# Reading a Thioredoxin Interface Through Antibody Variants

The target is thioredoxin from Eubacteriales, and the starting binder is an antibody Fv, with residues numbered sequentially along each chain shown.

Target sequence: MIEEIKNSEEFENEIKSNAIVFADFYATWCMPCKMMSGIIDEIAKEHQEVKFIKIDVDQNTELAIKYNVMSIPTMIIFKNGNTSKTFIGVTDKSEIIAEF

Starting design: VH: QVQLVQSGAEVRKPGASVTVSCKTSGYNFGYGDDVWVRQAPGQGLEWMGVIFPGSGLTYFAQKFKGRVTLTRDTSTSTVFMELSSLRSDDTAIYYCARQPLGLGAPRERRLKFFWGQGTLVTVSS VL: DIVMTQSPLSLPVTPGEAASISCRSSQSLEDEYGTNTLDWYLQKPGQSPQLLIYLNSKLFTGVPHRFSGSGSGTEFTLKISRVEAEDVGVYYCMQYDPTITFGQGTKVEIK

Structure prediction before any mutation:
């Protein structure tokens, strides 16, 4: 199960505490987000070196704004606290893994 | 403001192929998804597949795998659905629909699908 | 693909009557976070489908409160507490976990 982020403090702690963080910005009513969630679950089982987190944009509007999330799903890889790569929309597993 | 305009009605013989286009305006073409649903005369809604216009990735209902192809042209904001090896029971109205998913839009607009007007495809010998 | 089975398929009603439509999925629609990924749509004659209920029980904006959704897992119900003439049409349940499947539809009509 991918950890749900409840607020900005939790989010910032995760990106500072982990070498590689994969953040999934989603909403519960979003069909493509559900499809992407299945792909992310597969990746997470294979890549324990990456911290996987998810952010509900309806509950975390300020985070979505801060990271310029303009549509969902949007996934962001952080490396050592810095944005490394952003994926907009449903994205292939191999493209994501290539950016770890 | 969001509009999906589909190509006109088609008549085909069994064994042929058909392509239906779906032109989108009123929001960012690369956001969200483009789903295809058909409805045979007097029958229910049947999902065929989805293309994510941003990435071009596609997924299909098991029934249609191997017969349906979804493609996009980003320069014209258009998605194309091709159905091959047509049979008489493929006679239906074919709809494209999109959930915009852009976060600049009001929540109500993001929650629902916007539907094209439908394209009647008739397959008869 | 997940199979969605609706009953009844035809539901003639008198205005003011309650109506109930059931939808059963071939596997649980409840995800690991407790979310049931099931929506209800109404297709009025000559129109495209319109959203009534999303995520099983949440009323879409502008939908009258006489509509309600309930259930979990594999069993879901749409209820109309007092049917009005404007409610005629075909009702569909739809799941998206993660592909889309519609139920067969339930035709609600005035008798």
């Amino acid at each position: 199960m991918i950890e749900e982020i409840k607020n900005s403090e939790e989010f910032e702690n995760e990106i500072k505490s982990n070498a590689i963080v994969f953040a999934d910005f989603y909403a519960t009513w979003c069909m493509p987000c559900k499809m992407m969630s299945g792909i992310i679950d597969e990746i997470a089982k294979e890549h324990q070196e990456v911290k996987f987190i998810k952010i509900d944009v309806d509950q975390n509007t300020e985070l979505a704004i801060k990271y310029n999330v303009m549509s969902i799903p949007t996934m962001i890889i952080f490396k050592n606290g810095n944005t490394s790569k952003t994926f907009i929309g449903v994205t292939d597993k191999s493209e994501i893994i290539a950016e770890f | 403001q969001v509009q999906l305009v589909q190509s006109g009605a088609e008549v085909r013989k069994p064994g042929a192929s058909v392509t239906v286009s779906c032109k989108t305006s009123g929001y960012n073409f690369g956001y969200g998804d483009d789903v295809w649903v058909r409805q045979a005369p007097g029958q229910g809604l049947e999902w065929m597949g989805v293309i994510f216009p941003g990435s071009g990735l596609t997924y299909f209902a098991q029934k249609f795998k191997g017969r349906v192809t979804l493609t996009r042209d980003t320069s014209t904001s258009t998605v194309f659905m091709e159905l091959s090896s047509l049979r008489s029971d493929d006679t239906a109205i074919y709809y494209c629909a999109r959930q915009p998913l852009g976060l600049g839009a009001p929540r109500e607009r993001r929650l629902k699908f916007f539907w094209g007007q439908g394209t009647l495809v008739t397959v008869s010998s | 693909d997940i199979v969605m089975t609706q009953s009844p398929l035809s539901l003639p009603v008198t205005p003011g009557e309650a109506a109930s439509i059931s939808c059963r999925s071939s596997q649980s629609l409840e995800d690991e976070y407790g979310t049931n990924t099931l929506d209800w749509y109404l297709q009025k004659p000559g129109q495209s489908p319109q959203l009534l209920i999303y995520l099983n029980s949440k009323l879409f904006t502008g939908v009258p409160h006489r509509f309600s959704g309930s259930g979990s897992g594999t069993e879901f119900t749409l209820k109309i507490s007092r049917v009005e003439a404007e409610d005629v049409g075909v009702y569909y349940c739809m799941q998206y976990d993660p592909t889309i499947t519609f139920g067969q539809g339930t035709k609600v009509e005035i008798k």

Structures and effects alike were computed, the effects from scores of the interface, and neither was tested by experiment.

## The P32 and V90 patch and the W29 surface

The first variant carried a single heavy-chain substitution, F52W. F52 sits in CDR-H2, where its ring packed against the target's P32, M35 and V90. Exchanging it for tryptophan kept an aromatic side chain but made it larger. The substitution was expected to reduce affinity, so the starting design remained the running best. W52 still lay against the same three target residues, so the contacts alone don't explain the loss. One possibility is that the extra bulk was harder to accommodate there.

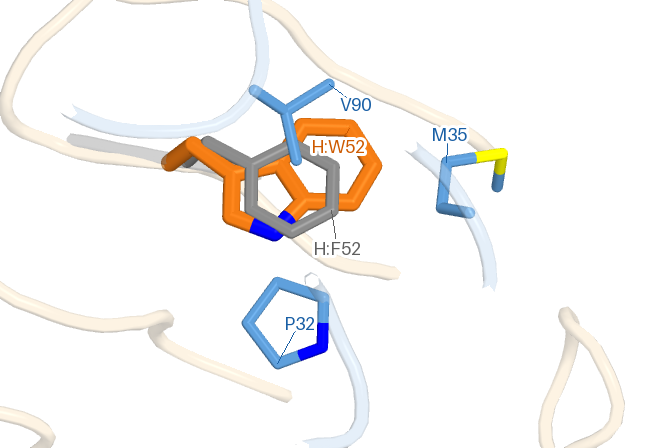
Close-up of heavy-chain F52W, with the old side chain in gray, the new one in orange and target residues P32, M35 and V90 in blue. Each close-up shows one of several predicted models, with close polar atoms joined by dashes; the description keeps to bonds found in a majority of the models.

The next variant joined two heavy-chain substitutions, S55H + L101Y. In CDR-H2, the S55 side chain hydrogen-bonded to the backbone of the target's V90. In CDR-H3, L101 packed on W29, C30, P32 and I72, and its backbone paired with that of I72. Together the changes were expected to reduce affinity strongly, and the starting design was kept. H55 made only marginal contact with V90 and T91, while Y101 held on to W29, C30 and P32 but lost I72 and the backbone pairing. Those lost hydrogen bonds probably contributed, though the pair can't show which substitution mattered more.

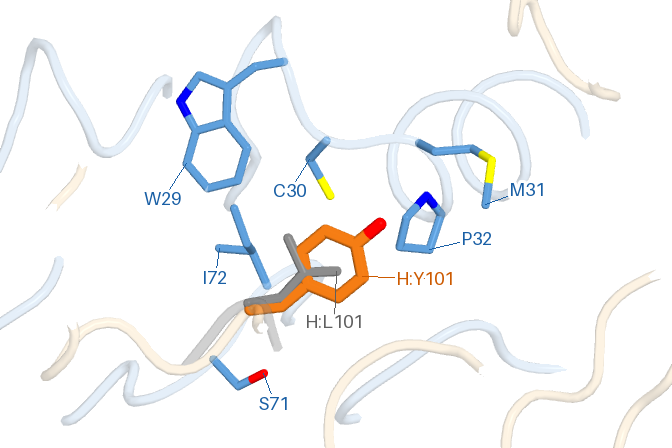
Close-up of heavy-chain L101Y with target residues W29, C30, M31, P32, S71 and I72.

Further along CDR-H3, heavy-chain R110S + L111Q changed two neighbors that both packed on the target's W29. One substitution removed a positive charge, and the other put a polar amide in place of a greasy side chain. Affinity was expected to stay about the same, and the running best did not change. S110 and Q111 both still touched W29, which may be why so large a change in chemistry made so little difference. Because the two were altered together, opposing effects could also have cancelled.

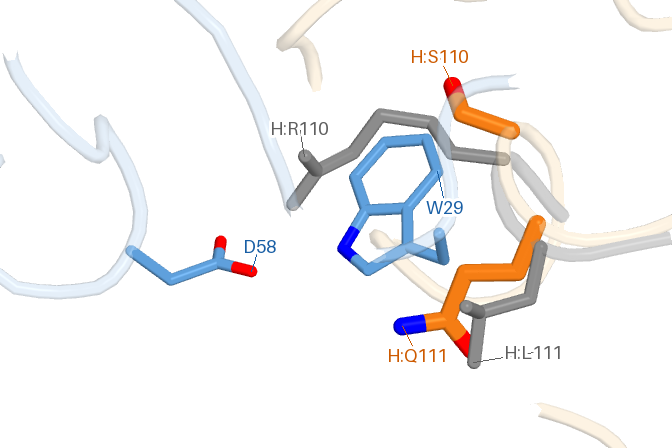
Close-up of heavy-chain R110S and L111Q with target residues W29 and D58.

## The S71 patch and the acidic D58

Three heavy-chain substitutions came together in Y31M + R107Y + L111V. Y31, in CDR-H1, packed on the target's M70, S71 and I88. R107, in CDR-H3, formed a salt bridge with D58, and L111 rested on W29. The combination was expected to reduce affinity, leaving the starting design in place. M31 kept only S71, Y107 turned to W29 instead of D58, and V111 stayed on W29. Nearby, heavy-chain L101 lost its contacts with W29 and C30, although V50 gained M35 and Q99 gained a hydrogen bond to the backbone of W29. Losing the charge pair with D58 is a plausible cost, but three simultaneous changes can't be separated.

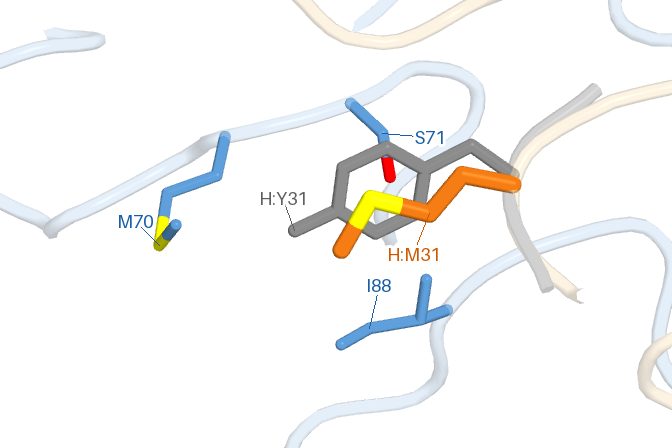
Close-up of heavy-chain Y31M with target residues M70, S71 and I88.

Another triple combined heavy-chain V50L + heavy-chain S55H + light-chain Y54V. V50, in CDR-H2, came only marginally near the target's M35. S55 hydrogen-bonded through its side chain to the V90 backbone, and Y54, a framework residue, just grazed W29. This variant, too, was expected to reduce affinity, and the starting design stayed the running best. L50 now packed on M35, and H55 packed on G89 and hydrogen-bonded to the I88 backbone, but V54 had no steady target contact. Elsewhere, heavy-chain Y31 lost I88, heavy-chain L57 lost D92 and light-chain L55 lost T28, while light-chain Y33 gained Y26. The scattered losses may have outweighed the new contacts, with no single substitution to blame.

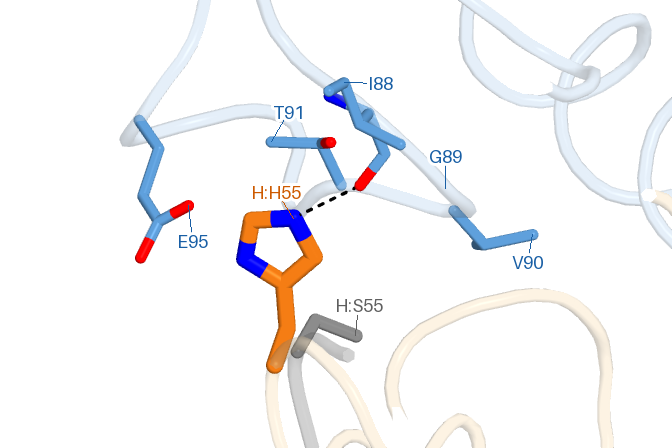
Close-up of heavy-chain S55H with target residues I88, G89, V90, T91 and E95.

Heavy-chain R107S tested the D58 contact by itself. R107 paired its positive charge with the target's aspartate, whereas serine is short and uncharged. The substitution was expected to reduce affinity, and the starting design was retained. S107 made no steady contact with the target. Its neighbor, heavy-chain R110, formed a salt bridge with D58 instead, yet this apparently did not make up the difference. The likeliest reading is that an arginine at 107 suits the acidic D58 better than a small neutral residue does.

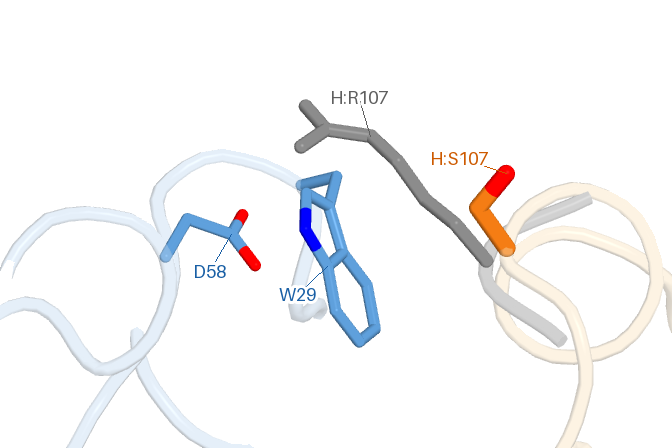
Close-up of heavy-chain R107S with target residues W29 and D58.

## Light-chain CDR-L2 and the heavy-chain loops

Light-chain F60Y fell in CDR-L2, at a position with no steady contact to the target. The substitution added one hydroxyl to an aromatic ring. It was expected to enhance affinity, and the variant became the running best. Y60 did not touch the target either. The visible change was at heavy-chain Q99, which gained hydrogen bonds to the backbones of W29 and M31. How a distant tyrosine would bring that about isn't clear from the contacts, so the benefit is best treated as unexplained.

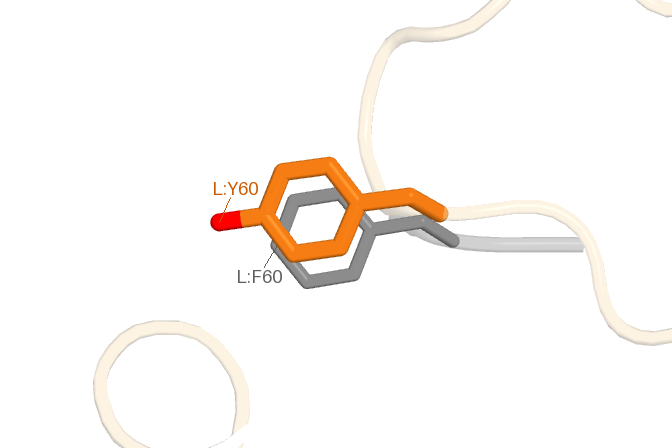
Close-up of light-chain F60Y, where no target residue is close enough to be drawn.

On this background, heavy-chain L103I exchanged one aliphatic side chain for another of the same size. L103, in CDR-H3, packed on the target's V57, V69, M70, S71 and I72, while its backbone paired with that of M70. The substitution was expected to reduce affinity, and the F60Y variant remained the running best. I103 kept the backbone pairing and its contacts with V69, M70 and S71, but no longer reached V57 or I72. The narrower hydrophobic contact is a reasonable explanation, since the two side chains differ only in shape.

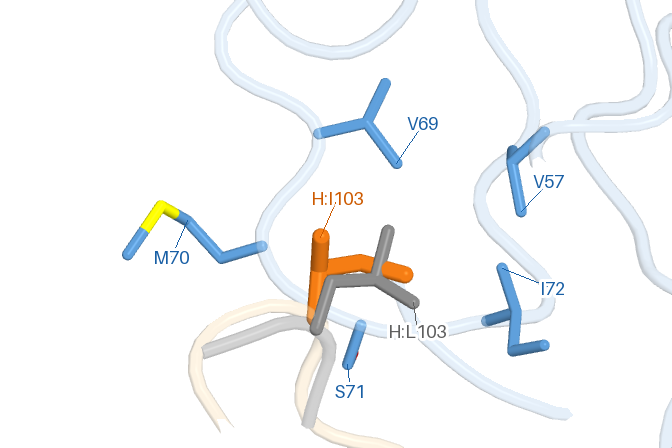
Close-up of heavy-chain L103I with target residues V57, V69, M70, S71 and I72.

Heavy-chain L57V shortened a side chain in CDR-H2 that packed on the target's V90, T91 and D92. This was expected to reduce affinity, so the running best was unchanged. V57 reached only V90. On the light chain, E32 gained a salt bridge with K54 and moved away from the like-charged D41, and Y96 gained contact with W29. Those seemingly favorable shifts did not rescue the prediction, which suggests that the smaller side chain gave up useful contact at T91 and D92.

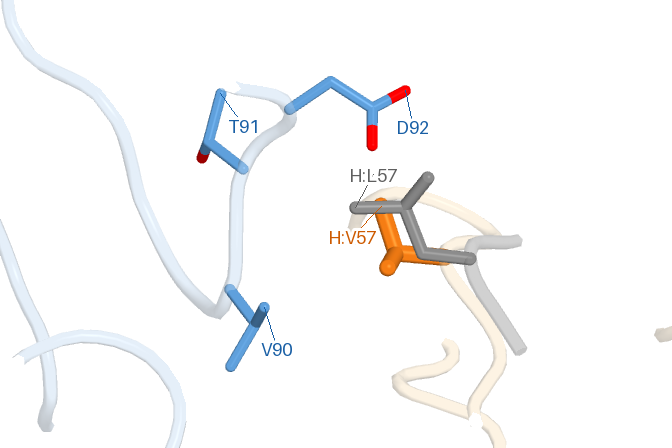
Close-up of heavy-chain L57V with target residues V90, T91 and D92.

## The K54 corner, W29 and the hydrophobic strand

The following variant brought together heavy-chain Y31N + heavy-chain L111V + light-chain Y33W. In the running best, Y31 packed on the target's S71 and I88, and L111 on W29. Y33, in CDR-L1, packed on M1 and K54 and hydrogen-bonded to K54 and to the backbone of I2. The set was expected to reduce affinity and did not replace the running best. N31 hydrogen-bonded to S71 but lost I88, and V111 stayed on W29. W33 spread over Y26, T28, C33, K34 and K54, without its predecessor's hydrogen bonds. Those losses may have mattered, but the contributions can't be divided among the three.

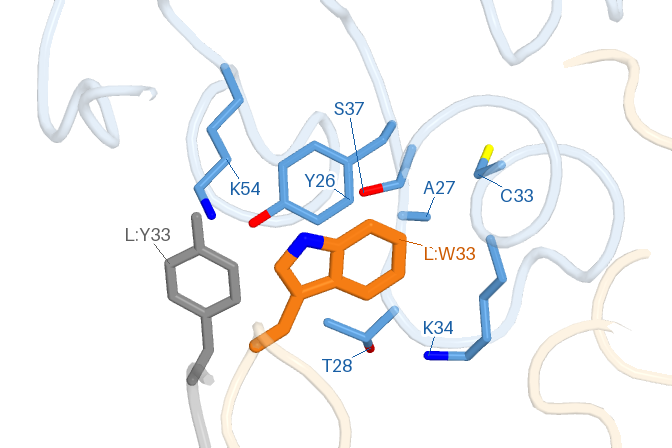
Close-up of light-chain Y33W with target residues Y26, A27, T28, C33, K34, S37 and K54.

In light-chain L55Y, a larger and more polar side chain took the place of a CDR-L2 leucine that packed on the target's T28 and W29. The substitution was expected to reduce affinity strongly, and the F60Y variant was kept. Y55 still packed on W29 and even hydrogen-bonded to the backbones of T28 and W29. Light-chain Y33 gained T28, while heavy-chain L101 lost I72. The local contacts look respectable, so they don't account for so large a drop.

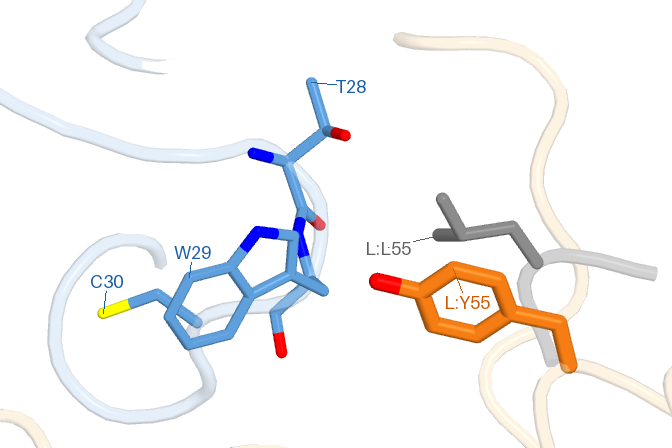
Close-up of light-chain L55Y with target residues T28, W29 and C30.

Heavy-chain L103M returned to the CDR-H3 leucine that covered V57, V69, M70, S71 and I72. Methionine is also hydrophobic, but unbranched and flexible. Affinity was expected to be about the same, and the running best stood. M103 kept its backbone pairing with M70 and every packing contact except I72. Heavy-chain L101 gained a hydrogen bond from its backbone to S71. Methionine's greasy, flexible side chain probably covered enough of the same surface to serve in leucine's place.

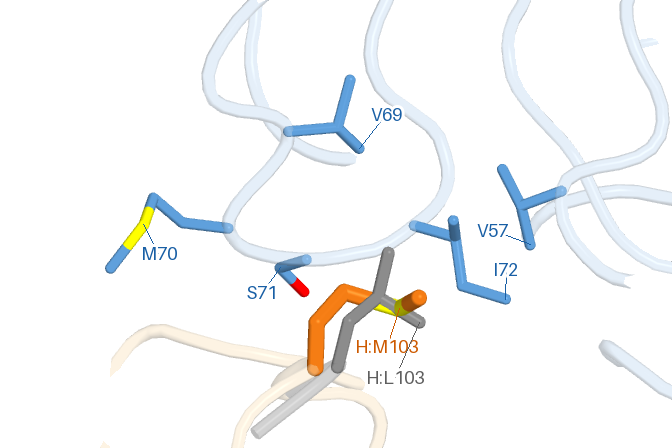
Close-up of heavy-chain L103M with target residues V57, V69, M70, S71 and I72.

Three heavy-chain substitutions then arrived at once, D33L + L101V + L103F. D33, in CDR-H1, lay against the target's M31 and P32. L101 packed on W29, C30, P32 and I72 and paired with the I72 backbone, and L103 covered the strand from V69 to I72 together with V57. The set was expected to reduce affinity strongly, and the running best was unaffected. L33 gained M35, but V101 lost C30 and the backbone pairing with I72, and F103 lost S71. Heavy-chain Y59 and light-chain P98 also lost M35, while light-chain I100 gained it. The missing backbone pairing is a likely contributor, though not an isolated one.

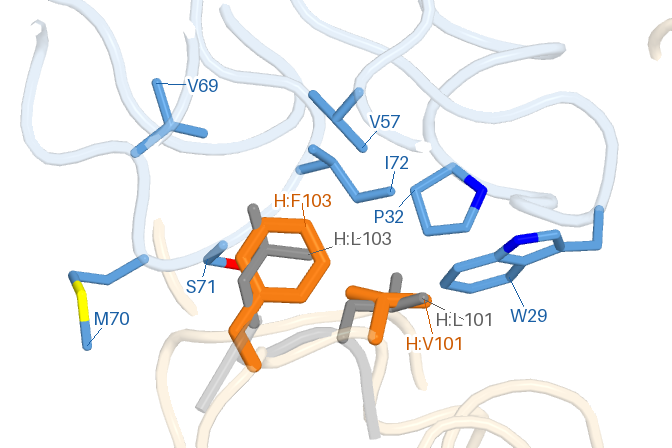
Close-up of heavy-chain L103F and L101V with target residues W29, P32, V57, V69, M70, S71 and I72.

## From W29 to K34, and the E4 corner

Next came heavy-chain F52L + light-chain Y33V + light-chain Y96W. F52 packed on the target's P32, M35 and V90. Y33 touched M1 and K54 and hydrogen-bonded to K54 and the I2 backbone. Y96, in CDR-L3, packed on M31 and K34. The combination was expected to enhance affinity and became the running best. L52 kept all three of its predecessor's contacts, V33 hardly met K54, and W96 extended onto W29 and C30 while keeping M31 and K34. Heavy-chain P53 gained P32 and a backbone pairing with V90, and V50 gained M31, even as L57 lost V90, T91 and D92. Tryptophan's broader aromatic surface may have helped, but the three substitutions were never tested apart.

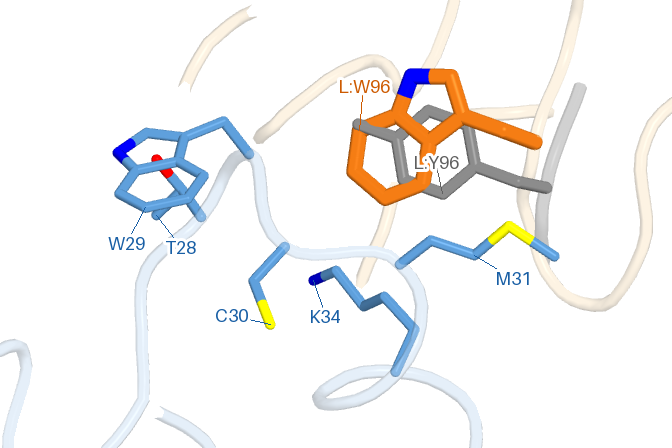
Close-up of light-chain Y96W with target residues T28, W29, C30, M31 and K34.

Building on that design, heavy-chain D33Y + light-chain V33K altered one residue in each chain. D33 packed on the target's P32, and V33 was only marginally near K54. The pair was expected to enhance affinity, and this variant took over as the running best. Y33 packed on both M31 and P32. K33 formed a salt bridge with E4 and a hydrogen bond with Y26, although it also sat close to the like-charged K54. Heavy-chain P53 gained V90 and L101 gained W29, while V50 lost M31. The attraction between K33 and E4 is a plausible source of benefit, but the share owed to each substitution is unknown.

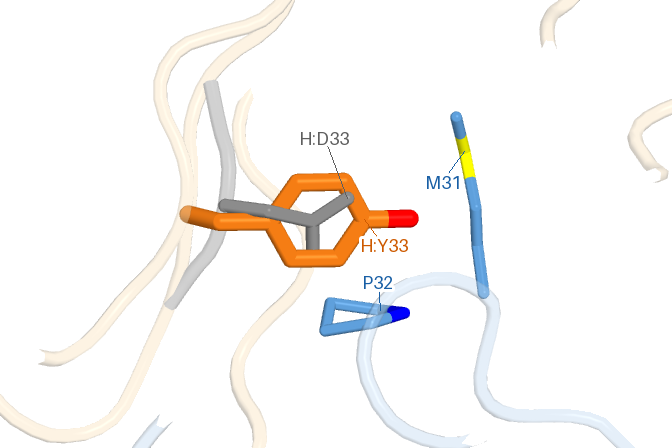
Close-up of heavy-chain D33Y with target residues M31 and P32.

## The V90 to D92 edge and the S71 patch again

Heavy-chain S55L replaced a small polar residue with a hydrophobic one. In the running best, S55 bonded to the V90 backbone through both its own backbone and its side chain. Affinity was expected to be about the same, and the running best stayed put. L55 kept the backbone pairing, gave up the side-chain hydrogen bond and packed on T91 and D92. Heavy-chain L101 also gained C30. The new packing may roughly have balanced the lost hydrogen bond.

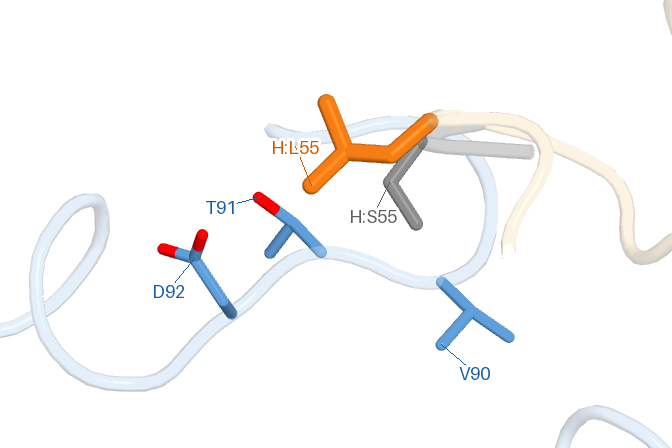
Close-up of heavy-chain S55L with target residues V90, T91 and D92.

Finally, heavy-chain Y31F removed only the hydroxyl from a CDR-H1 tyrosine that packed on the target's M70 and S71. The expected affinity was again essentially unchanged, so the running best was not replaced. F31 kept both contacts and added I88. This suggests that the aromatic ring does most of the work here and that the hydroxyl is dispensable.

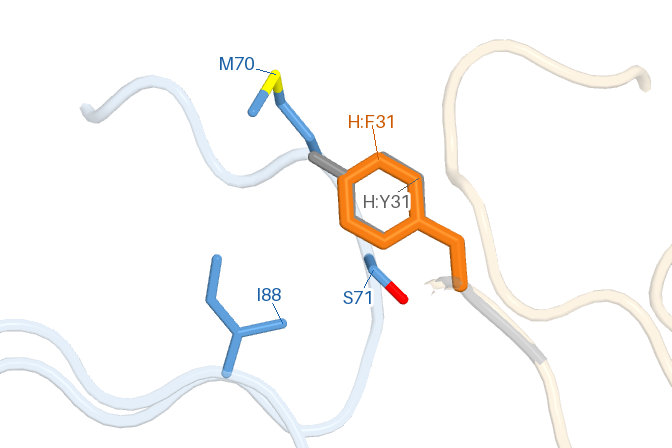
Close-up of heavy-chain Y31F with target residues M70, S71 and I88.

## The assembled interface

The overall best was therefore the design carrying heavy-chain D33Y + F52L and light-chain Y33K + F60Y + Y96W. Relative to the starting design, these substitutions together were expected to enhance affinity by a large margin.

Final design: VH: QVQLVQSGAEVRKPGASVTVSCKTSGYNFGYGYDVWVRQAPGQGLEWMGVILPGSGLTYFAQKFKGRVTLTRDTSTSTVFMELSSLRSDDTAIYYCARQPLGLGAPRERRLKFFWGQGTLVTVSS VL: DIVMTQSPLSLPVTPGEAASISCRSSQSLEDEKGTNTLDWYLQKPGQSPQLLIYLNSKLYTGVPHRFSGSGSGTEFTLKISRVEAEDVGVYYCMQWDPTITFGQGTKVEIK

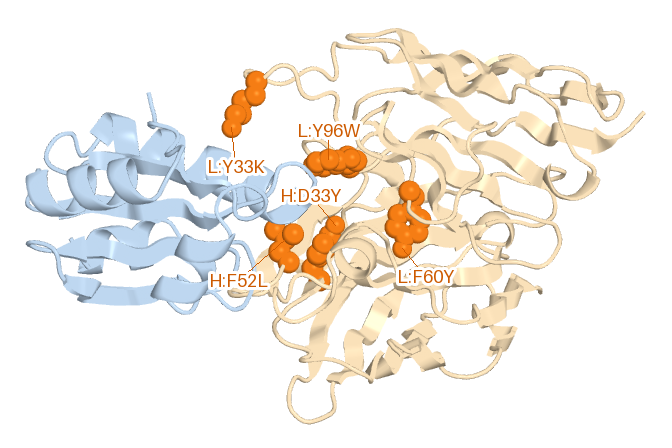
The whole final complex, with the target in pale blue, the binder in pale orange and the side chains that differ from the start as orange spheres.

## What this target wants from a binder

The predictions favor a hydrophobic heavy-chain core. Position 103 should carry leucine or methionine to cover V57 and the strand from V69 to S71; isoleucine was expected to be weaker, and phenylalanine appeared only in an unfavorable group. Leucine at 101 is the safer choice beside W29, P32 and I72, since both variants that replaced it lost the backbone pairing with I72, though each carried other substitutions.

Around that core, position 31 favors an aromatic ring, with or without a hydroxyl. Methionine and asparagine fared worse there, but only in combinations. Position 107 favors arginine opposite D58. At 52, tryptophan is best avoided, while leucine belonged to a favorable group. At 57, leucine was preferred to valine, although its contacts later disappeared in a better design. Position 55 tolerated serine or leucine, while histidine appeared only in unfavorable combinations. Tyrosine at 33 remains promising but unisolated.

On the light chain, the predictions favor leucine at 55 beside T28 and W29, and warn against tyrosine there. Tryptophan at 96, reaching from W29 to K34, and lysine at 33, near E4, both came from favorable combinations, so their individual value is uncertain. Tyrosine at 60 helped without touching the target, a reminder that contacts don't explain every predicted gain. D31 and D97 offer negative charge near the target's K34, a sensible match that no substitution tested.